Engineer: The target is a DUF3958 family protein from Enterococcus, possibly a single domain of it: MSNENKTINQWDELSLEERKIENAMDEATEMKRKIARIEDEYEELFAHTTHLAERLDKFSKNESDRYLFEDIQWQIRQKQKDVFHYLEDEKDTLQKELKELEDRDNEIFYEKKKMLVEEEYDGN

The starting design is a 75-residue minibinder: EEEEEEEEEEEEEEEEDSDEAVELAKEAKSLFKRAQKIFKLLFDTGSSPVDDEAFKDLMKILKALMKLAKKAAKQ

Folding the sequences together gives this model.
Amino acid sequence: MSNENKTINQWDELSLEERKIENAMDEATEMKRKIARIEDEYEELFAHTTHLAERLDKFSKNESDRYLFEDIQWQIRQKQKDVFHYLEDEKDTLQKELKELEDRDNEIFYEKKKMLVEEEYDGN
Amino acid sequence: EEEEEEEEEEEEEEEEDSDEAVELAKEAKSLFKRAQKIFKLLFDTGSSPVDDEAFKDLMKILKALMKLAKKAAKQ
């Protein structure tokens, strides 16, 4: 295998990978925006749900219902913790993915730059 | 004979205006609809199976709140 043929194939492979990386980074960035929007919506939902549960508790003076209100308020808090833990894990996963993509993109940039310098000195 | 389930979202109209219990029931219904919107956003993100279980549990909580609000509205 000649060095020229190997270099051409390597350039094409890096260019294809570079395009896949760019697409993956765009997708991860869009997902990050969706998660932020979802997080805002959940924050408002849980705030309103907590407030509603408190108002119903105060409105109902039936002592036999008190346990039900305490139980549902506790459940609201637990599900809030579960949801935000899940969202934080998703954000952490996306951030790790973006970092890996950026690192690989930088590697491709330098590899292609090195190939251009080698071509300039060696010629065909 | 082909009955369409149209507009059965219409809850029975209650008489008591300025009734705080009726307002609480309307708020519970609004929160339920908002939760459905959030879950639609989750499906767009391709959420995991754990997210499906959290969805089911949150829906149970909201249904319980709606039931309590309707109970208070009838008192």
């Amino acid at each position: 295998m000649s060095n020229e043929n190997k270099t051409i194939n390597q350039w094409d492979e890096l260019s294809l990978e570079e395009r896949k990386i760019e697409n993956a980074m765009d997708e991860a960035t869009e997902m990050k925006r969706k998660i932020a929007r979802i997080e805002d919506e959940y924050e408002e939902l849980f705030a309103h749900t907590t407030h509603l549960a408190e108002r119903l508790d105060k409105f109902s003076k039936n002592e036999s219902d008190r346990y039900l209100f305490e139980d549902i308020q506790w459940q609201i808090r637990q599900k809030q913790k579960d949801v935000f833990h899940y969202l934080e894990d998703e954000k952490d996963t996306l951030q790790k993915e973006l970092k890996e993509l950026e690192d690989r993109d930088n590697e491709i940039f330098y590899e292609k730059k090195k190939m251009l310098v080698e071509e300039e000195y060696d010629g065909n | 004979e082909e009955e369409e389930e149209e507009e059965e979202e219409e809850e029975e109209e209650e008489e008591e205006d300025s009734d705080e219990a009726v307002e609480l029931a309307k708020e519970a219904k609004s929160l339920f609809k908002r939760a459905q919107k959030i879950f639609k956003l989750l499906f767009d993100t391709g959420s995991s199976p754990v997210d499906d279980e959290a969805f089911k549990d949150l829906m149970k909580i909201l249904k319980a709140l709606m039931k309590l609000a309707k109970k208070a509205a009838k008192q």

What does the site look like?

Analyst: It is a helical surface, met by two binder helices and their connecting loop. The target offers nonpolar side chains such as I38, L45, L52, L56 and I72, along with charged ones such as E41, R55, D65 and K79. All structures and outcomes here come from computation, and no affinity is measured.

Engineer: The first mutant combines I61M and L65N in helix 2. How does it fare?

Analyst: It ranks lower than the start, which remains the running best. Binder I61 lies against target I72, Q75, I76 and K79, and binder L65 against A53 and I72. The mutant has no reliable modelled placement, so its contacts are unknown, and neither edit can be blamed alone.

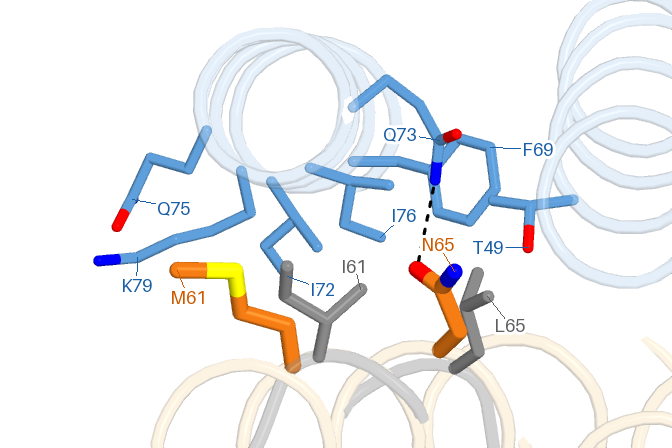
I61M and L65N near target I72, Q75 and I76, with old side chains gray, new ones orange and target residues blue. Each close-up shows one of several predicted models, with close polar atoms joined by dashes; the text counts only contacts that most of the models share.

Engineer: What about L31I, in helix 1?

Analyst: Computed binding goes up, and this becomes the running best. Leucine touches target L45, H48, T49 and L52, while isoleucine keeps only H48 and L52. Elsewhere, binder E27, K37 and L41 pick up contacts with target L52, E41 and R37, respectively. A side chain that branches nearer the backbone may let the helix settle differently.

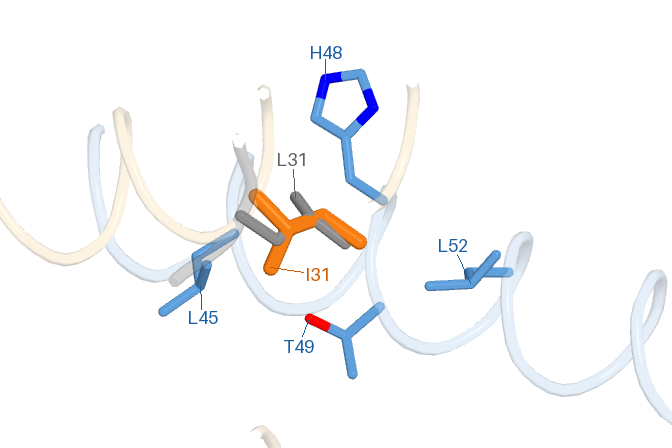
L31I beside target L45, H48, T49 and L52.

Engineer: And R34E, a turn further along?

Analyst: It ranks about the same and is not kept. Arginine forms a salt bridge with target E41 and rests on E44, L45 and H48. Glutamate touches only H48, but hydrogen-bonds to it, which may offset the lost bridge.

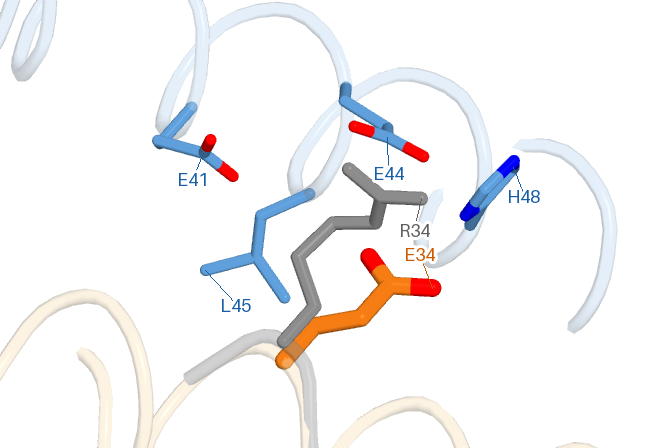
R34E with target E41, E44, L45 and H48.

Engineer: How does K71E do, near the end of helix 2?

Analyst: It is strongly disfavored by the calculation. The lysine pairs with target D65, and the mutant cannot be placed with confidence. Replacing that attraction with repulsion between acidic groups is a plausible cause.

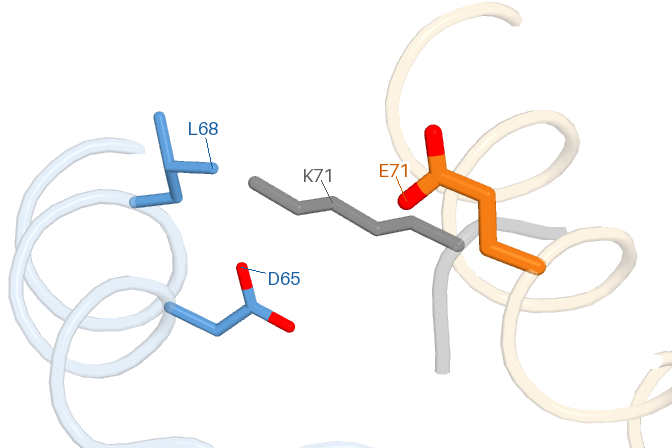
K71E near target D65 and L68.

Engineer: What happens with D57N, earlier in that helix?

Analyst: It is a poorer predicted binder. Aspartate makes a salt bridge with target K79. The mutant's position is uncertain, but asparagine has nearly the same shape without the charge, which suggests that the charge matters.

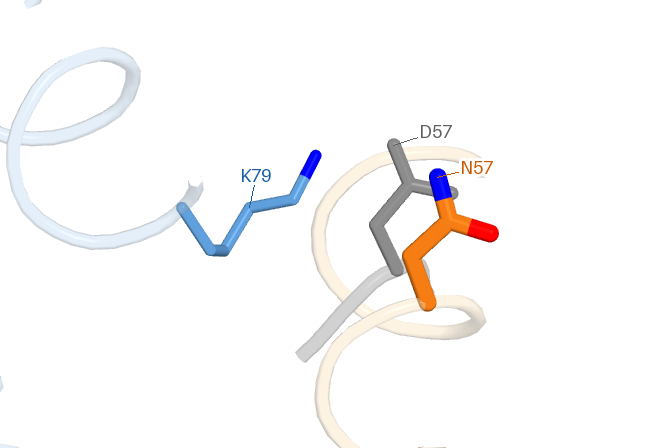
D57N next to target K79.

Engineer: Suppose helix 2 takes A54T and M59L together.

Analyst: That mutant ranks far higher, and both edits join the running best. Alanine 54 grazes target K79 and V83, and threonine adds only light contact with D82 and Y86. Position 59 has no consistent target contact either way. In the binder's loop, however, P49 now meets target L87 and E90, and V50 meets Y42. Better seating of the loop may explain the gain, though neither edit can be credited separately.

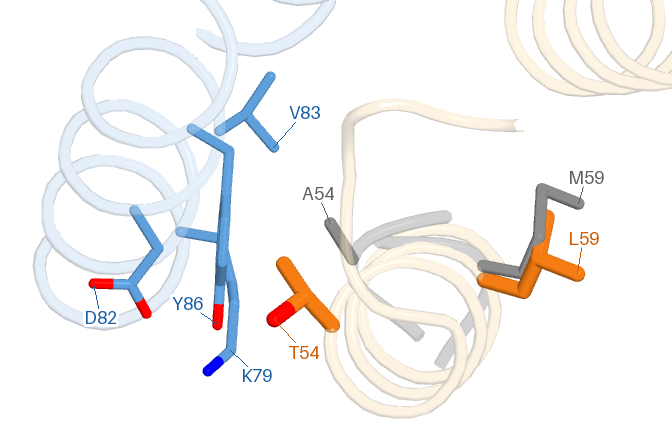
A54T and M59L, with target K79, D82, V83 and Y86.

Engineer: What does L65A do?

Analyst: Computed binding goes down sharply. Leucine nestles among target L52, A53, L56 and I72, whereas alanine only brushes L56 and I72. Binder A21, L24 and I61 also lose contacts. A methyl group probably leaves this nonpolar patch underfilled.

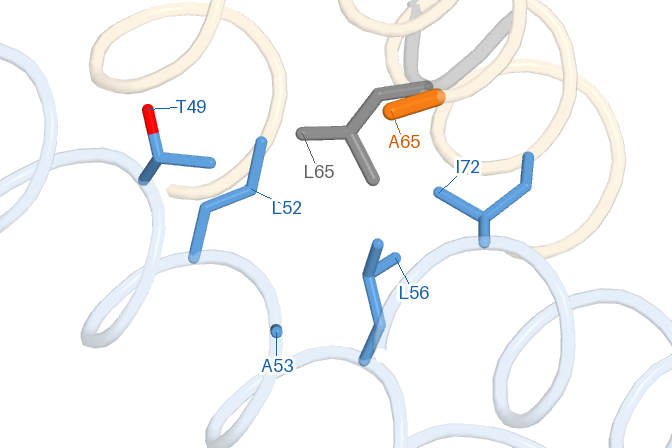
L65A among target T49, L52, A53, L56 and I72.

Engineer: And L65A combined with L62F?

Analyst: This too is a far poorer predicted binder. Binder L62 ordinarily rests on target T49, a helical turn from L65's patch, and no dependable arrangement emerges for the mutant. The larger ring evidently does not rescue the alanine, but its own effect is unclear.

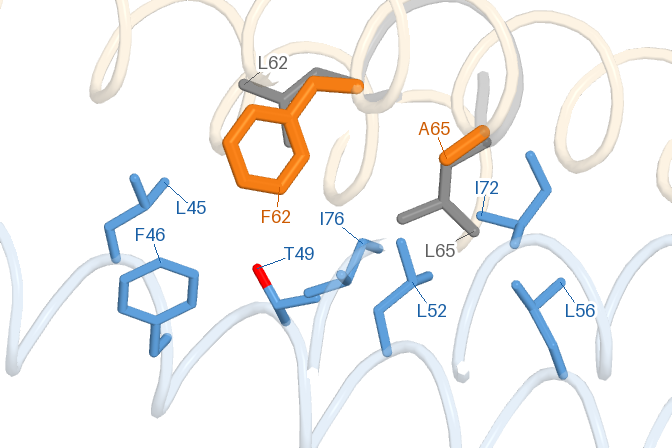
L62F and L65A, with target F46, T49, L52 and I72.

Engineer: How about L65N on its own?

Analyst: Its rank is essentially unchanged, so leucine stays. Asparagine gives up target L52, A53 and L56, keeps I72, reaches I76 and hydrogen-bonds to Q73. That polar partner may compensate for the lost packing. The first mutant's decline therefore need not come from L65N, although the background differs.

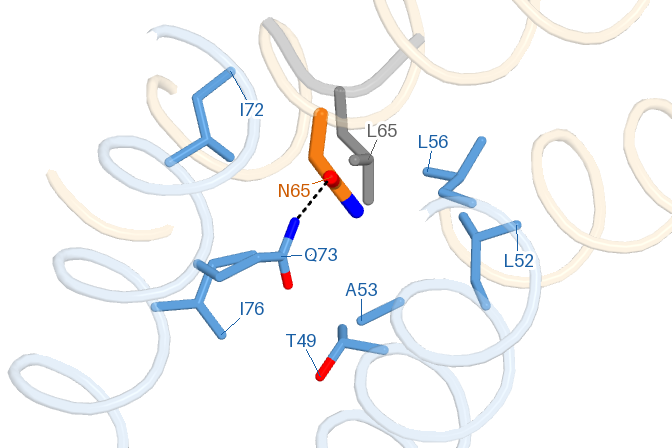
L65N with target L52, L56, I72, Q73 and I76.

Engineer: Back in helix 1, what comes of I31L with I38N?

Analyst: The pair is expected to hurt. Leucine 31 adds target L45 to isoleucine's contacts with H48, T49 and L52. At binder position 38, isoleucine sits against target E41, Y42 and L45, while asparagine scarcely reaches E41. That lost packing may contribute, but I31L also undoes an earlier gain, so the blame cannot be divided.

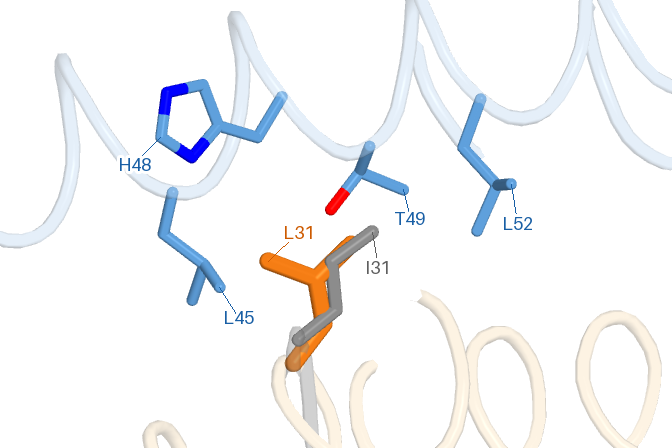
I31L beside target L45, H48, T49 and L52.

Engineer: What about I31T, plus A73G at the end of helix 2?

Analyst: This mutant is favored by the calculation and becomes the running best. Threonine retains target H48 and T49 but lets go of L52, which binder A28 now touches. Position 73 stays off the interface. A small, branched, partly polar side chain may suit histidine and threonine neighbours, though I31T is not tested alone.

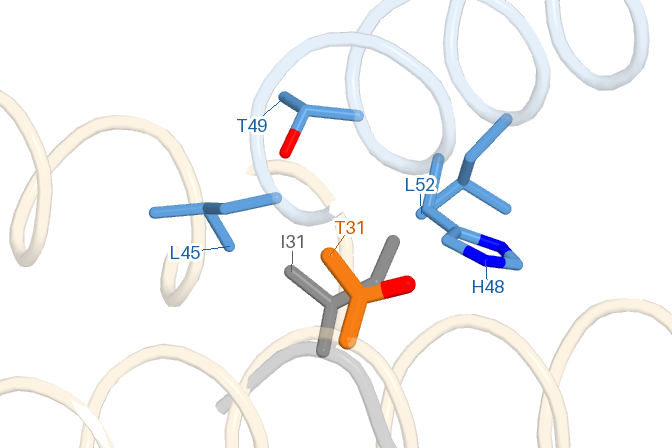
I31T with target L45, H48, T49 and L52.

Engineer: Does L58V change anything?

Analyst: Computed binding holds about level, and the edit is not adopted. Leucine presses against target Y42, L45 and F46, while the shorter valine only skims L45, F46, K79 and V83. Binder V50 gains target L87, which perhaps makes up some of the difference.

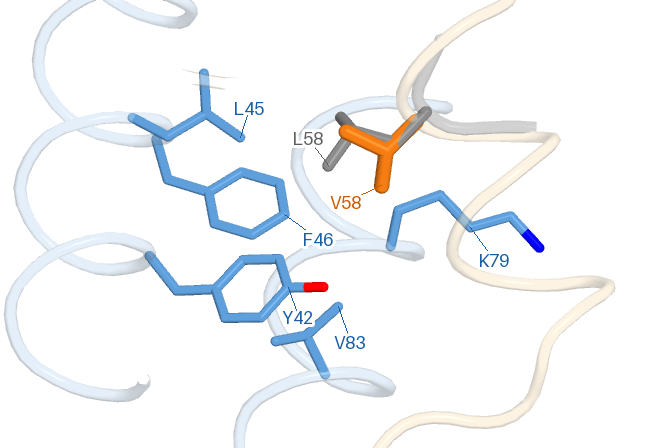
L58V among target Y42, L45, F46, K79 and V83.

Engineer: How does D51L fare, in the loop?

Analyst: It ranks far lower. Aspartate touches target Y86, and leucine keeps that contact and adds V83, so the local packing does not explain the drop. Binder P49 loses target I35, among other shifts. Aspartate often stabilizes turns and helix starts, and it may help shape this loop.

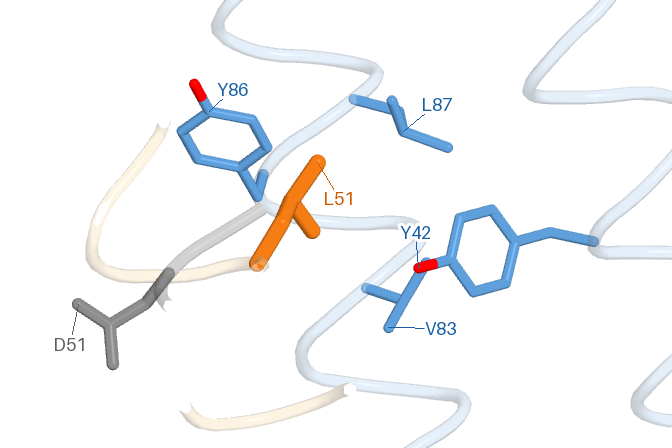
D51L near target Y42, V83, Y86 and L87.

Engineer: And L41E, in helix 1?

Analyst: It is expected to hurt badly. Leucine lies on target I38, while glutamate finds no lasting partner. Further away, binder E23 loses its salt bridge to target R55, and binder E27 loses H51 and L52. A charge seems ill suited to covering isoleucine, especially near the target's acidic E41.

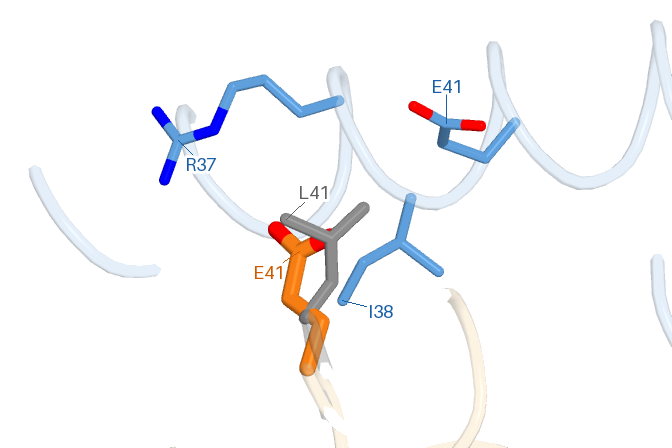
L41E facing target R37, I38 and E41.

Engineer: What if the loop carries both V50E and D51L?

Analyst: The calculation strongly disfavors it. Valine touches target Y42, V83 and Y86, but glutamate keeps only Y86, which position 51 contacts before and after. Binder P49 also loses target I35, L87 and E90. The loop appears displaced, yet D51L is already costly alone, so V50E's share is unknown.

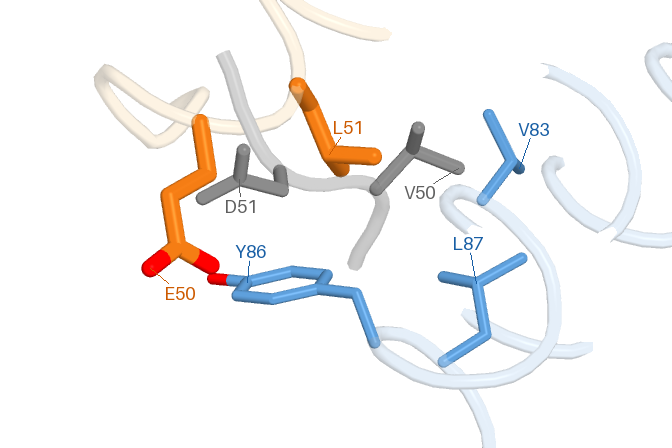
V50E and D51L near target V83, Y86 and L87, with the old binder overlaid on the new pose.

Engineer: Where does L65V land?

Analyst: It ranks lower than the running best. Leucine contacts target L52, A53 and I72 here, and valine reaches only L52. Like alanine, it seems too short for the patch, and it lacks the hydrogen bond that may compensate with asparagine.

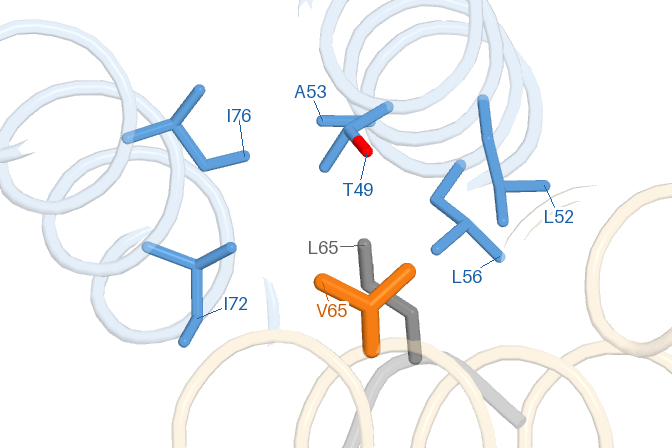
L65V with target L52, A53, L56 and I72.

Engineer: What is the result of L41M with D51L?

Analyst: Computed binding goes down steeply. Methionine keeps target I38 and adds R37, and leucine 51 adds V83 to the Y86 contact. Meanwhile binder E27, A28 and T31 lose contacts along helix 1. D51L is the likelier cause, given its effect alone.

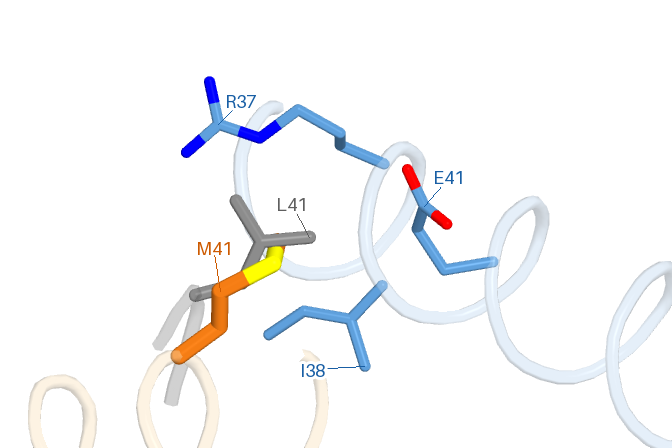
L41M beside target R37, I38 and E41.

Engineer: And L41M with E27I, both in helix 1?

Analyst: The pair ranks about level and is not kept. Binder E27 hydrogen-bonds to target H51, bridges to R55 and touches L52, while isoleucine retains only L52. Binder E23 also loses its bridge to R55. Methionine spreads from target I38 onto R37 and E41. The edits may offset each other, or both may matter little.

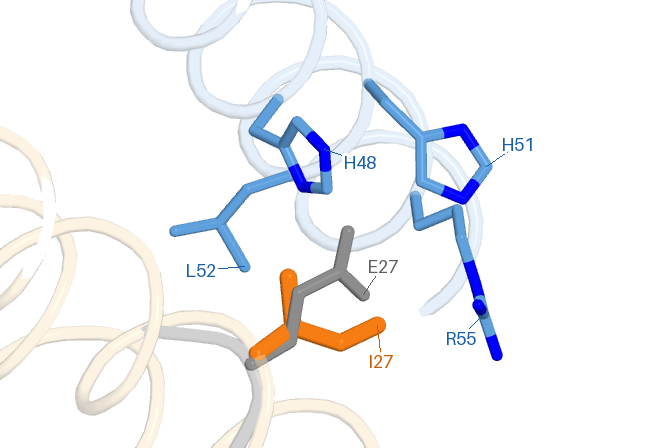
E27I with target H48, H51, L52 and R55.

Engineer: Which design is best overall?

Analyst: The one carrying L31T, A54T, M59L and A73G relative to the start. It is a far better predicted binder, with a confidently modelled interface: EEEEEEEEEEEEEEEEDSDEAVELAKEAKSTFKRAQKIFKLLFDTGSSPVDDETFKDLLKILKALMKLAKKAGKQ

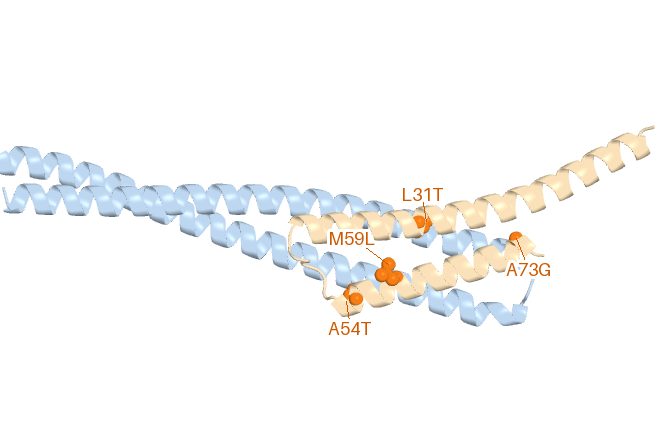
The final complex, with the target pale blue, the binder pale orange and side chains that differ from the start as orange spheres.

Engineer: So what does this target want from a binder?

Analyst: The predictions favor a long nonpolar face with complementary charges alongside. Binder L24 covers target L56 and F59, binder I38 meets Y42 and L45, and binder L41 covers target I38. On helix 2, L58, I61, L62 and L65 continue that face. Position 65 does well with leucine's reach or asparagine's hydrogen bond, and position 58 tolerates valine. At 31, the favored designs have a beta-branched residue, isoleucine or threonine.

In the loop, the predictions favor keeping P49, V50 and D51 around target Y86, with T54 and L59 as a pair in the following helix. They also favor an acid at 57 for target K79 and lysine at 71, although its bridge to target D65 is not evident in the final model. The charge at 34 is more negotiable. The edits to avoid, by these calculations, are alanine or valine at 65, glutamate at 41 or 71, asparagine at 57 and leucine at 51, even though that leucine touches more of the target.